# Fitting an antibody to a DUF2442 protein

Cys10 is the only cysteine in our target, a DUF2442 domain-containing protein from Bacillota. It sits on a strand, in a site made mostly of strands, with loops and a stretch of helix alongside.

Here is the target: MAKISYVATCADPEGGTLGTLLDIHFHNGQVLLLSLKSKQDDPDFLRLYRNGKLSFPETDGEGIYWRDGPRLSLSEVMEMARET

And here is the antibody Fv we start from: VH: QVQLVQSGAEVKKPGASVKVSCKASGYTSTYALIHWVRQAPGQGLEWMGTIFVDLGYPNYAQKFQGRVSMTRDTSTSTVYMELSSLRYEDTAVYYCAREELEKSGDMFVLPREYRFYWGQGTLVTVSS VL: QSVLTQPASVSGSPGQSITISCTGTSSDVGNYPNISWYQQHPGKAPKLMIYEVDKRPSGVSSRFSGSKSGNTASLTISGLQAEDEADYYCFSYIGILKGVFGGGTKLTVL

Here is the predicted structure of the unmutated complex.
Amino acid sequence: MAKISYVATCADPEGGTLGTLLDIHFHNGQVLLLSLKSKQDDPDFLRLYRNGKLSFPETDGEGIYWRDGPRLSLSEVMEMARET
Amino acid sequence: QVQLVQSGAEVKKPGASVKVSCKASGYTSTYALIHWVRQAPGQGLEWMGTIFVDLGYPNYAQKFQGRVSMTRDTSTSTVYMELSSLRYEDTAVYYCAREELEKSGDMFVLPREYRFYWGQGTLVTVSS
Amino acid sequence: QSVLTQPASVSGSPGQSITISCTGTSSDVGNYPNISWYQQHPGKAPKLMIYEVDKRPSGVSSRFSGSKSGNTASLTISGLQAEDEADYYCFSYIGILKGVFGGGTKLTVL
Repeated sequence: MAKISYVATCADPEGGTLGTLLDIHFHNGQVLLLSLKSKQDDPDFLRLYRNGKLSFPETDGEGIYWRDGPRLSLSEVMEMARET
Repeated sequence: QVQLVQSGAEVKKPGASVKVSCKASGYTSTYALIHWVRQAPGQGLEWMGTIFVDLGYPNYAQKFQGRVSMTRDTSTSTVYMELSSLRYEDTAVYYCAREELEKSGDMFVLPREYRFYWGQGTLVTVSS
Repeated sequence: QSVLTQPASVSGSPGQSITISCTGTSSDVGNYPNISWYQQHPGKAPKLMIYEVDKRPSGVSSRFSGSKSGNTASLTISGLQAEDEADYYCFSYIGILKGVFGGGTKLTVL
């Protein structure tokens, strides 16, 4: 599996409470658009949303994380993508 | 041959809305982004927003948030950009541009033969 | 949202090479692999010349090349011709649904 190069966010009008889509770019040029709708009841993600921090994900190549917040591993990202 | 044909020029009063259409034909991929870009007279290009046609996901530049709406009608291969509460400074040529993607599993990739096309532009004049 | 910095104008003589710069930050150029360049003649729609920093679409002359170093992307035109006189814009994709243009550069062929 190629490593994550960078991640951006954009609005997801059908994405429930969080309303956020992750725009995930891999080093091999592939792009995954991942809705965060499945996290709409997760207290860590709701806190990010309330604090205005949800739009600032980071990556170490192996996952996506938020400073002082949750982490999504690459396997979690791929599992979430298959559920939609 | 891919073509993007935009609706004709419009003259609007301040405070009105305008809806510009962009109809695509001759394409082979169903996965596309439509970018909306405007250019005021004598000025540079300004990105307004992008819609992922197949999924219907729009993303708007912050400057236009609350005034712009981008929608699509997949049955006619047409996307629309609507700009409301028009001001004199909204006088510009409005372009649509189509960027084709391929899907591989759950991922999107650029095709080996990259395809990017511009519409002819639509002049919108805001005048009393 | 920031505008990428391009020189307002550049000039060259037929047969010369010229380079147009596009400078941003790590958050809009340095970290992103997808930089594109557009050519626009007066009264015409723009035309894509370079995508993904250094790739040419089919039908674009090999006289056009692109590169990136640090926070600066560059478009180089070799063997300058009169028809190259146009406005040139860089665009940085910050995401698949999001990007930012440079301010544009007017190229004059003397």

Every structure and outcome we discuss is a computational prediction, and none comes from an assay. Residues are numbered sequentially along each chain, without an antibody numbering scheme. I label the antibody's residues heavy-chain or light-chain, and all others belong to the target.

At the start, CDR-H2 rests on Cys10, Leu21 and Leu33, while CDR-H3 runs along Gln30 to Leu33 and also reaches Phe26 and Met78. CDR-L1 covers Tyr6, and CDR-L3 meets Cys10, Asp23, Val31 and Leu33. Each round modifies the best design so far, the incumbent, and is judged against it.

## Tyr6 and the Val31 strand

In round one, we change light-chain tyrosine 32 to asparagine, and the variant underperforms the starting design in silico. The tyrosine, in CDR-L1, lies against the target's Tyr6. With asparagine, the complex cannot be modelled reliably, so its contacts are unknown. Losing aromatic packing is a plausible cause, though only an inference. The tyrosine stays.

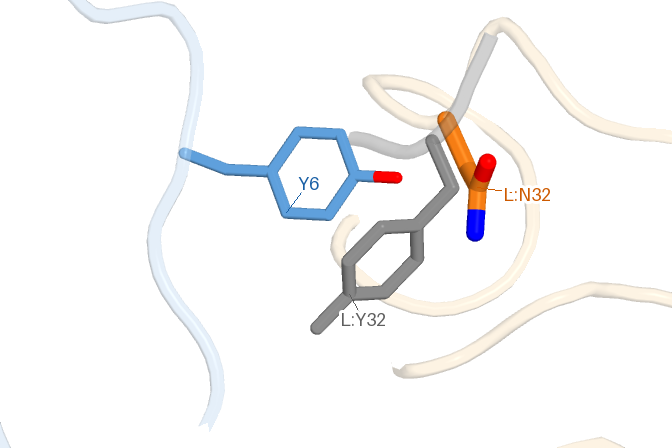
Light-chain tyrosine 32 to asparagine beside Tyr6, with the variant overlaid on the earlier pose, the old side chain in gray, the new in orange and the target in blue. Each close-up shows one of several predicted models, with close polar atoms joined by dashes; the discussion ignores those that don't recur across predictions.

Round two pairs heavy-chain leucine 55 to phenylalanine with heavy-chain phenylalanine 108 to tryptophan. In silico, the result is about level with the incumbent. In CDR-H2, the leucine only grazes Leu33, and its replacement finds no consistent partner. In CDR-H3, tryptophan keeps both the backbone hydrogen bond with Val31 and the contact with Leu33, and adds packing against Val31. Together, the larger side chains bring no evident benefit, and neither is kept.

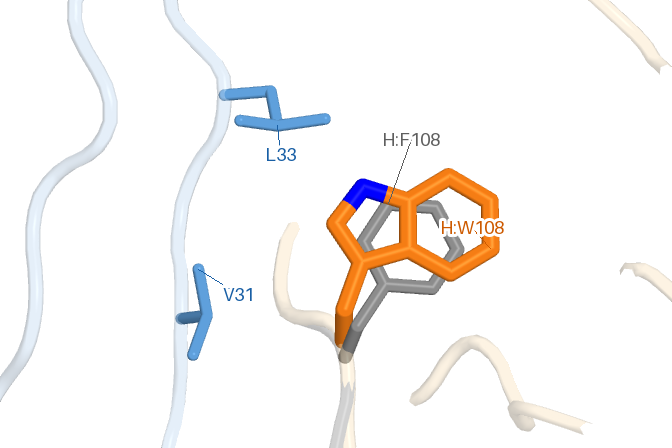
Heavy-chain phenylalanine 108 to tryptophan, with the target's Val31 and Leu33.

## Asp23, the Gly29 loop and the helix

Round three changes heavy-chain proline 58 to glycine and light-chain isoleucine 96 to threonine. This pair outperforms the incumbent in silico by a wide margin. The isoleucine, in CDR-L3, presses against Asp23, Val31 and Leu33, and its backbone hydrogen-bonds to Asp23. Threonine keeps that bond and trades the packing for side-chain hydrogen bonds to Asp23 and His25. A small hydroxyl-bearing side chain plausibly suits these polar neighbours better than a hydrocarbon does.

In CDR-H2, proline's faint contacts with Ala11 and Pro13 become glycine's faint contacts with Cys10 and Ala11, and heavy-chain Tyr57 gains packing against Leu33. Because the substitutions arrive together, we cannot divide the credit. Both go forward.

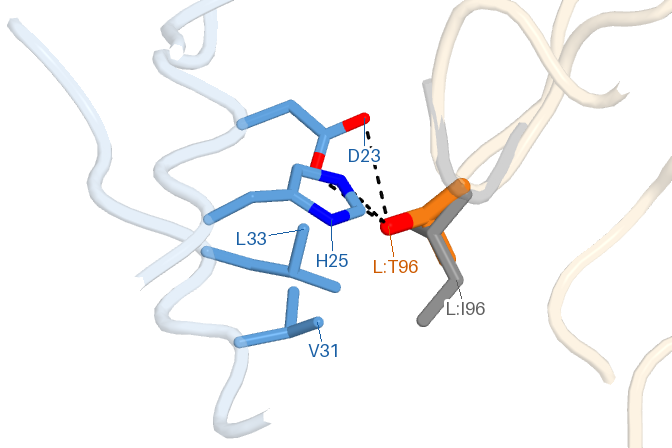
Light-chain isoleucine 96 to threonine, among the target's Asp23, His25, Val31 and Leu33.

Round four takes heavy-chain leucine 110 to proline, which outperforms the new incumbent in silico. The leucine, in CDR-H3, has no lasting contact with the target, whereas proline settles against Gly29 in a loop. Proline restricts the backbone, so it may hold CDR-H3 in a suitable shape. CDR-H2 gains contacts too: heavy-chain Tyr57 meets Asp12, heavy-chain Gly58 forms a backbone-to-backbone hydrogen bond with Ala11, and heavy-chain Asn59 bonds to the backbone of Thr9. We keep the proline.

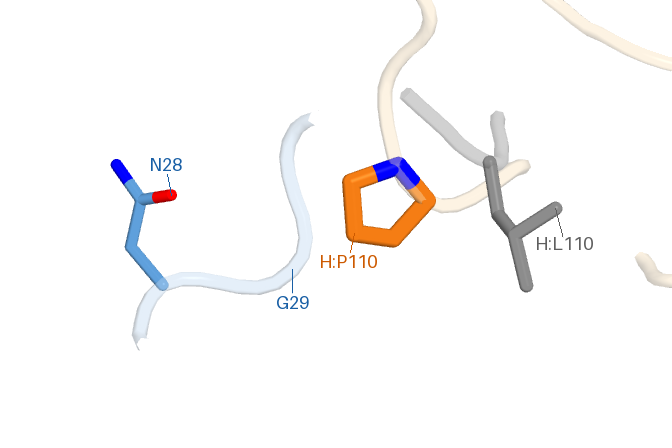
Heavy-chain leucine 110 to proline, near the target's Asn28 and Gly29.

For round five, the substitution is heavy-chain aspartate 106 to leucine. In silico, it outperforms the incumbent. The aspartate, also in CDR-H3, merely brushes Val31 and Leu32, while leucine lies against Ala81 and Arg82 on the helix. You might expect an acid to pair with that arginine, but the model shows no such contact. Alanine's methyl group and arginine's carbon stem both offer nonpolar surface, which may be why leucine fits. This variant becomes the incumbent.

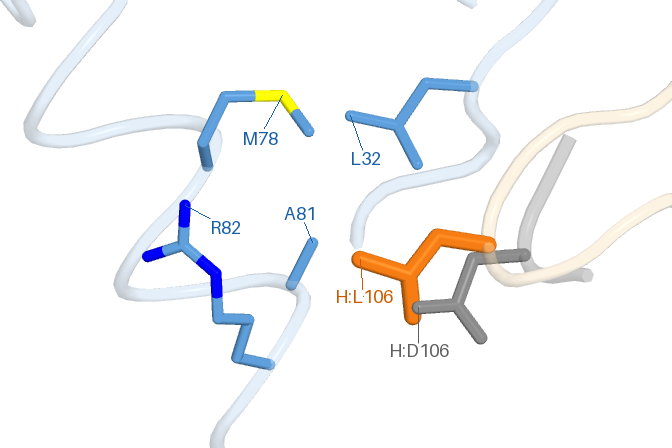
Heavy-chain aspartate 106 to leucine, with the target's Leu32, Met78, Ala81 and Arg82.

## Along the Cys10 strand

Round six changes light-chain glycine 95 to aspartate, and the design underperforms heavily in silico. The glycine, in CDR-L3, lightly touches Tyr6, Ala8, Asp23 and His25, while aspartate skims Ala8 and Thr9. Meanwhile CDR-H2 loses its hydrogen bonds to Thr9 and Ala11, and heavy-chain Tyr57 leaves Leu33. There may be too little room for a side chain, or the new charge may be repelled by Asp23. Glycine remains.

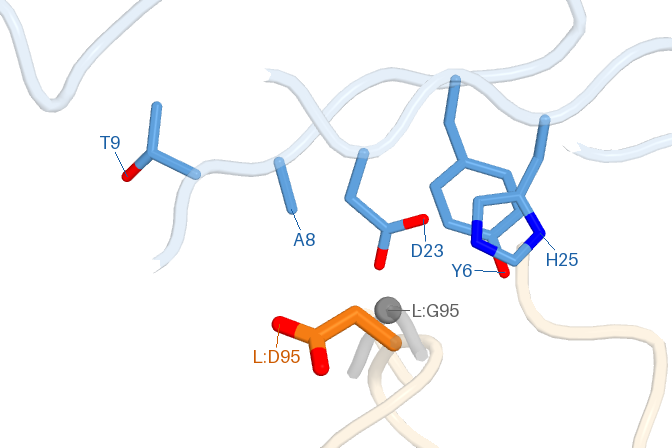
Light-chain glycine 95 to aspartate, with the target's Tyr6, Ala8, Thr9, Asp23 and His25.

In round seven, heavy-chain glycine 58 to isoleucine roughly matches the incumbent in silico. Both residues make the backbone hydrogen bond with Ala11, which suggests that glycine's unusual flexibility is not required here. The incumbent is unchanged.

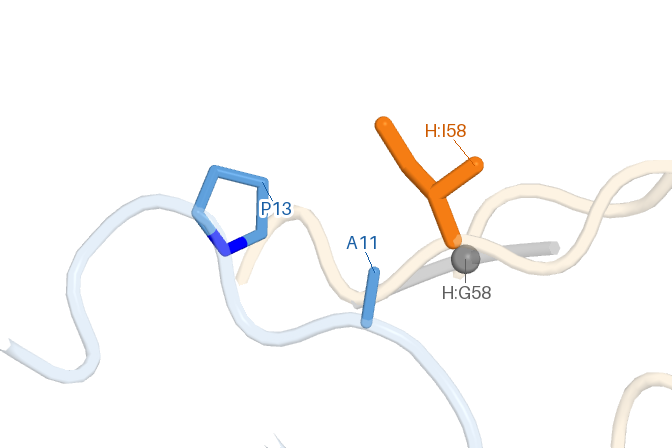
Heavy-chain glycine 58 to isoleucine, beside the target's Ala11 and Pro13.

Round eight tries heavy-chain glycine 58 to threonine, and the computed outcome is again close to a tie. The Ala11 bond persists, although light-chain Pro33 loses its contact with Tyr6. Glycine, isoleucine and threonine all have the backbone amide hydrogen that proline lacks, so the backbone may be what counts at this position. We stay with glycine.

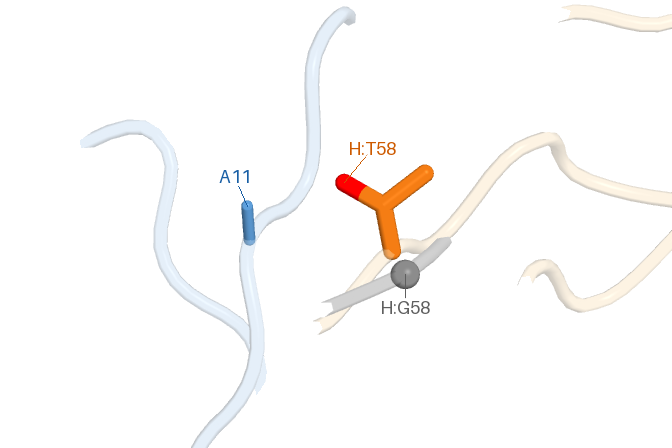
Heavy-chain glycine 58 to threonine, beside the target's Ala11.

## Across the strands, from Thr9 to Leu33

Round nine combines heavy-chain phenylalanine 108 to tyrosine with light-chain threonine 96 to tyrosine. Together they underperform in silico. The heavy-chain tyrosine preserves phenylalanine's contacts with Val31 and Leu33. The light-chain tyrosine keeps the backbone bond to Asp23, but replaces threonine's side-chain hydrogen bonds with packing against His25 and Val31.

Elsewhere, heavy-chain Tyr57 leaves Leu21 and Leu33, hydrogen-bonds to Asp12 and meets Pro13, and the Ala11 bond disappears. A bulky ring near Asp23 may shift the interface, but this round isolates neither substitution. Both are dropped.

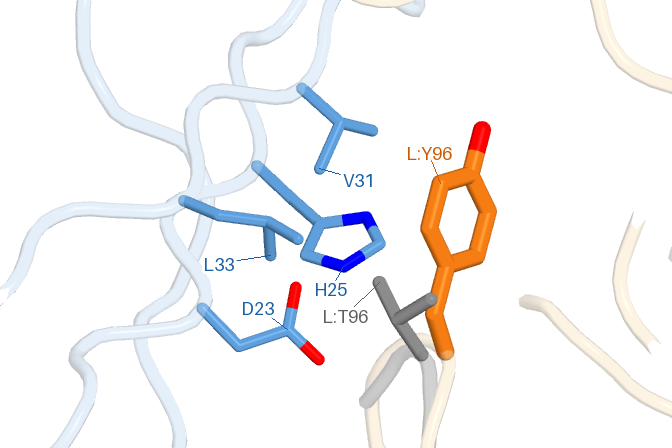
Light-chain threonine 96 to tyrosine, among the target's Asp23, His25, Val31 and Leu33.

With heavy-chain asparagine 59 to arginine, round ten underperforms in silico by a large margin. Both residues bond to the backbone of Thr9 and rest on Cys10, so the local contacts do not explain it. The losses are next door: heavy-chain Tyr57 parts from Asp12 and Leu33, and heavy-chain Gly58 loses its Ala11 bond. Perhaps accommodating the long, charged side chain displaces CDR-H2. Asparagine stays.

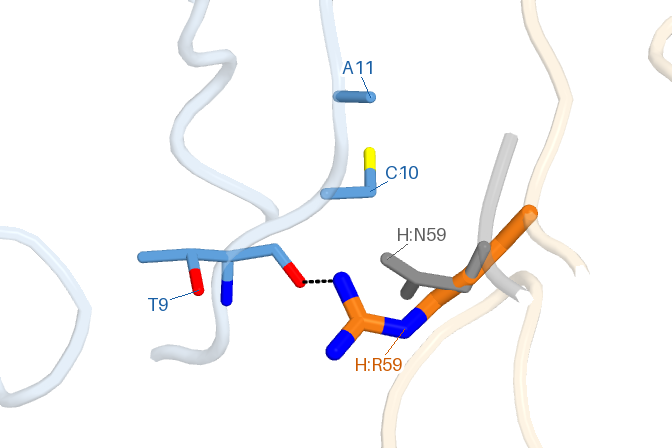
Heavy-chain asparagine 59 to arginine, with the target's Thr9, Cys10 and Ala11.

Round eleven changes light-chain leucine 97 to isoleucine. In silico, it severely underperforms the incumbent. Either isomer contacts Cys10 from CDR-L3, and light-chain Asn34 even gains a hydrogen bond to Tyr6. However, the Ala11 bond goes, as does the contact between heavy-chain Tyr57 and Leu33. Isoleucine branches closer to the backbone, which may disturb how CDR-L3 and CDR-H2 fit together around Cys10. We retain leucine.

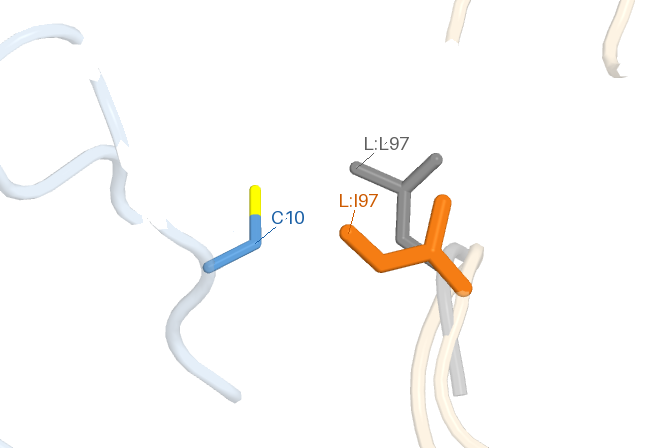
Light-chain leucine 97 to isoleucine, at the target's Cys10.

In round twelve, we take heavy-chain valine 109 to serine, and the variant underperforms in silico. Valine sits against Gln30, whereas serine only grazes Gly29, and neighbouring heavy-chain Pro110 loses its own packing there. The smaller, polar side chain probably offers too little surface to seat this part of CDR-H3. Valine keeps its place.

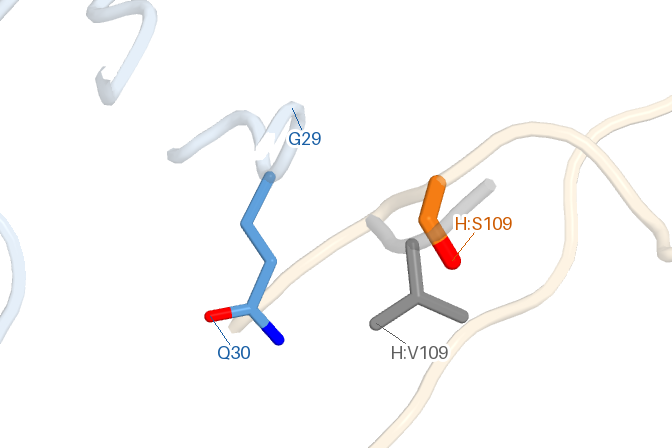
Heavy-chain valine 109 to serine, by the target's Gly29 and Gln30.

Round thirteen, heavy-chain asparagine 59 to serine, comes out about even with the incumbent in silico. Serine gives up the Thr9 hydrogen bond and keeps only a light touch on Cys10. That bond therefore looks dispensable, and arginine's trouble here more likely comes from its size or charge. The incumbent stands.

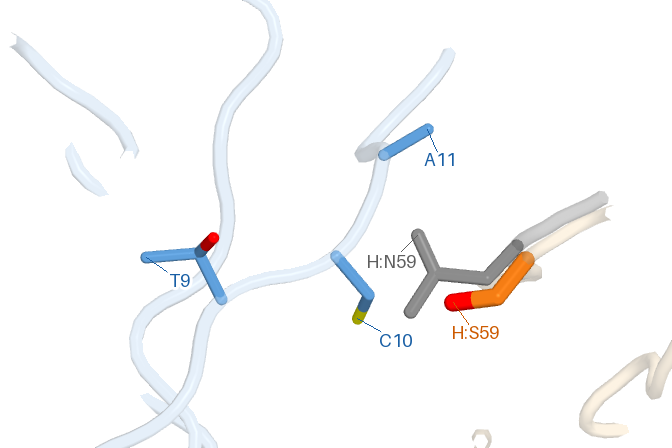
Heavy-chain asparagine 59 to serine, with the target's Thr9, Cys10 and Ala11.

Round fourteen changes light-chain threonine 96 to histidine, which underperforms in silico. Histidine leans on Asp23 but makes none of threonine's hydrogen bonds, not even the one from the backbone. Heavy-chain Tyr57 trades Leu33 for Ala11 and Pro13, and heavy-chain Gly58 loses its Ala11 bond. Polarity alone seems insufficient here, and size and geometry probably matter too. Threonine is retained.

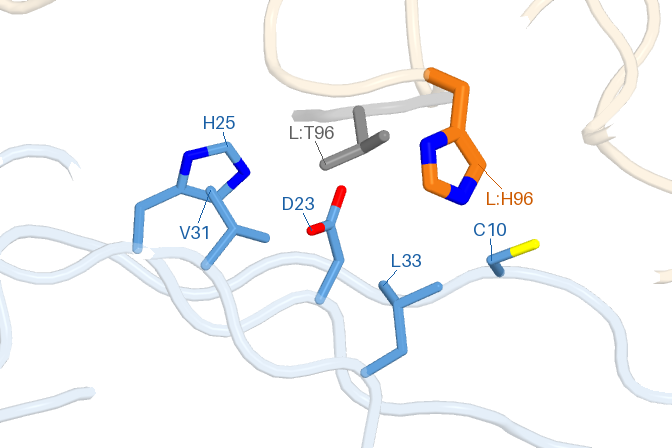
Light-chain threonine 96 to histidine, with the target's Cys10, Asp23, His25, Val31 and Leu33.

Round fifteen joins heavy-chain glycine 58 to threonine with heavy-chain methionine 107 to valine. In silico, there is little to choose between this variant and the incumbent. Threonine again preserves the Ala11 bond. In CDR-H3, methionine contacts Phe26, Gln30 and Leu32, and the shorter valine keeps the latter two while exchanging Phe26 for Val31. A different nonpolar side chain thus seems tolerated, at least in this pairing. Neither substitution is adopted.

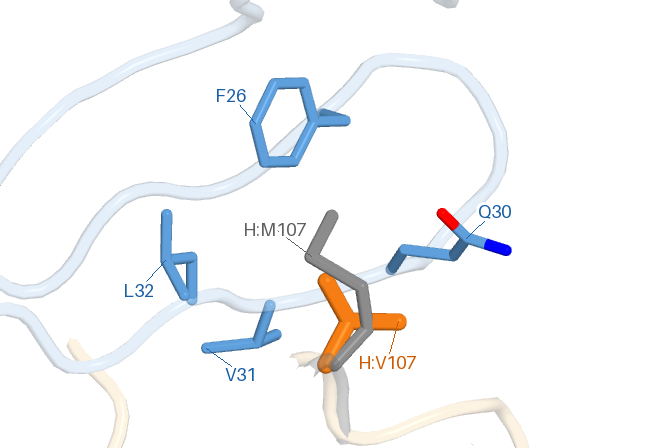
Heavy-chain methionine 107 to valine, with the target's Phe26, Gln30, Val31 and Leu32.

In round sixteen, heavy-chain phenylalanine 108 to methionine underperforms the incumbent in silico. Methionine keeps the Val31 backbone bond and the Leu33 contact, and adds packing against Val31. Yet CDR-H2 loses its hydrogen bonds to Thr9 and Ala11, and heavy-chain Tyr57 leaves Asp12. A rigid aromatic ring may support the surrounding interface better than a flexible chain, which would fit tryptophan being tolerated in round two. Phenylalanine stays.

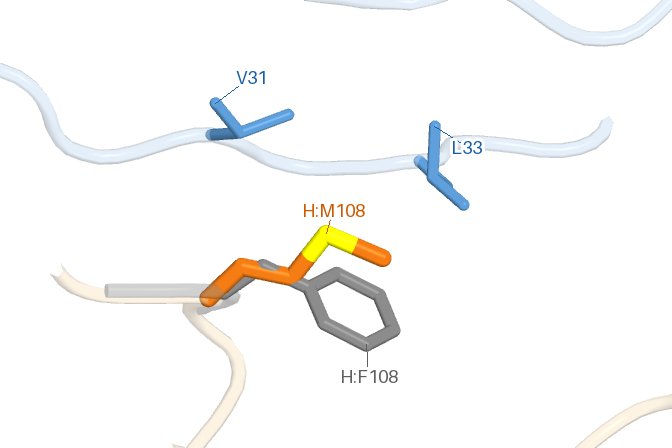
Heavy-chain phenylalanine 108 to methionine, with the target's Val31 and Leu33.

## The interface as a whole

The best design overall comes from round five. It carries heavy-chain proline 58 to glycine, heavy-chain aspartate 106 to leucine, heavy-chain leucine 110 to proline and light-chain isoleucine 96 to threonine. It far outperforms the starting design in silico, and its interface is predicted with confidence.

Here is its sequence: VH: QVQLVQSGAEVKKPGASVKVSCKASGYTSTYALIHWVRQAPGQGLEWMGTIFVDLGYGNYAQKFQGRVSMTRDTSTSTVYMELSSLRYEDTAVYYCAREELEKSGLMFVPPREYRFYWGQGTLVTVSS VL: QSVLTQPASVSGSPGQSITISCTGTSSDVGNYPNISWYQQHPGKAPKLMIYEVDKRPSGVSSRFSGSKSGNTASLTISGLQAEDEADYYCFSYIGTLKGVFGGGTKLTVL

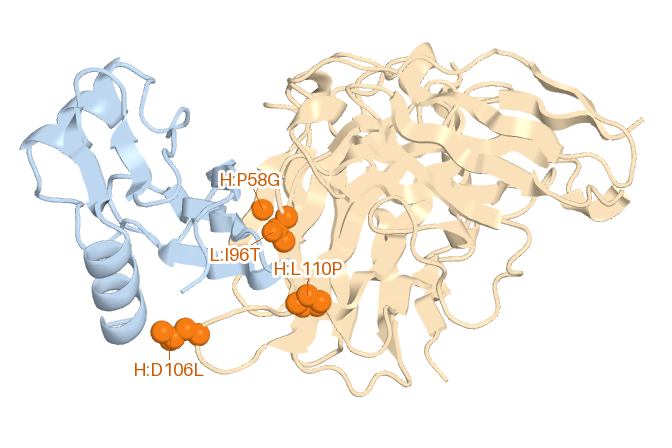
The whole final complex, with the target in pale blue, the antibody in pale orange and side chains that differ from the start as orange spheres.

So what does this target want from a binder? At Asp23 and His25, the predictions favor a small hydrogen-bonding partner, light-chain Thr96, flanked by light-chain Gly95 and by light-chain Leu97 against Cys10. At Tyr6, they favor keeping the aromatic light-chain Tyr32.

Along CDR-H3, they favor nonpolar side chains: heavy-chain Leu106 on the helix, methionine or perhaps valine at heavy-chain position 107, the ring of heavy-chain Phe108 on Leu33, and heavy-chain Val109 and Pro110 at Gln30 and Gly29. In CDR-H2, they favor heavy-chain Tyr57 against Leu33 and a backbone bond from heavy-chain position 58 to Ala11, whether from glycine, isoleucine or threonine. Asparagine or serine serves at heavy-chain position 59.

The predictions argue against aspartate at light-chain position 95, a bulky ring at 96 and isoleucine at 97. On the heavy chain, they disfavor arginine at 59, methionine at 108 and serine at 109. They also favor keeping the neighbouring loops seated: every variant that loses the Ala11 backbone bond underperforms in silico, even when the substituted residue keeps its own contacts.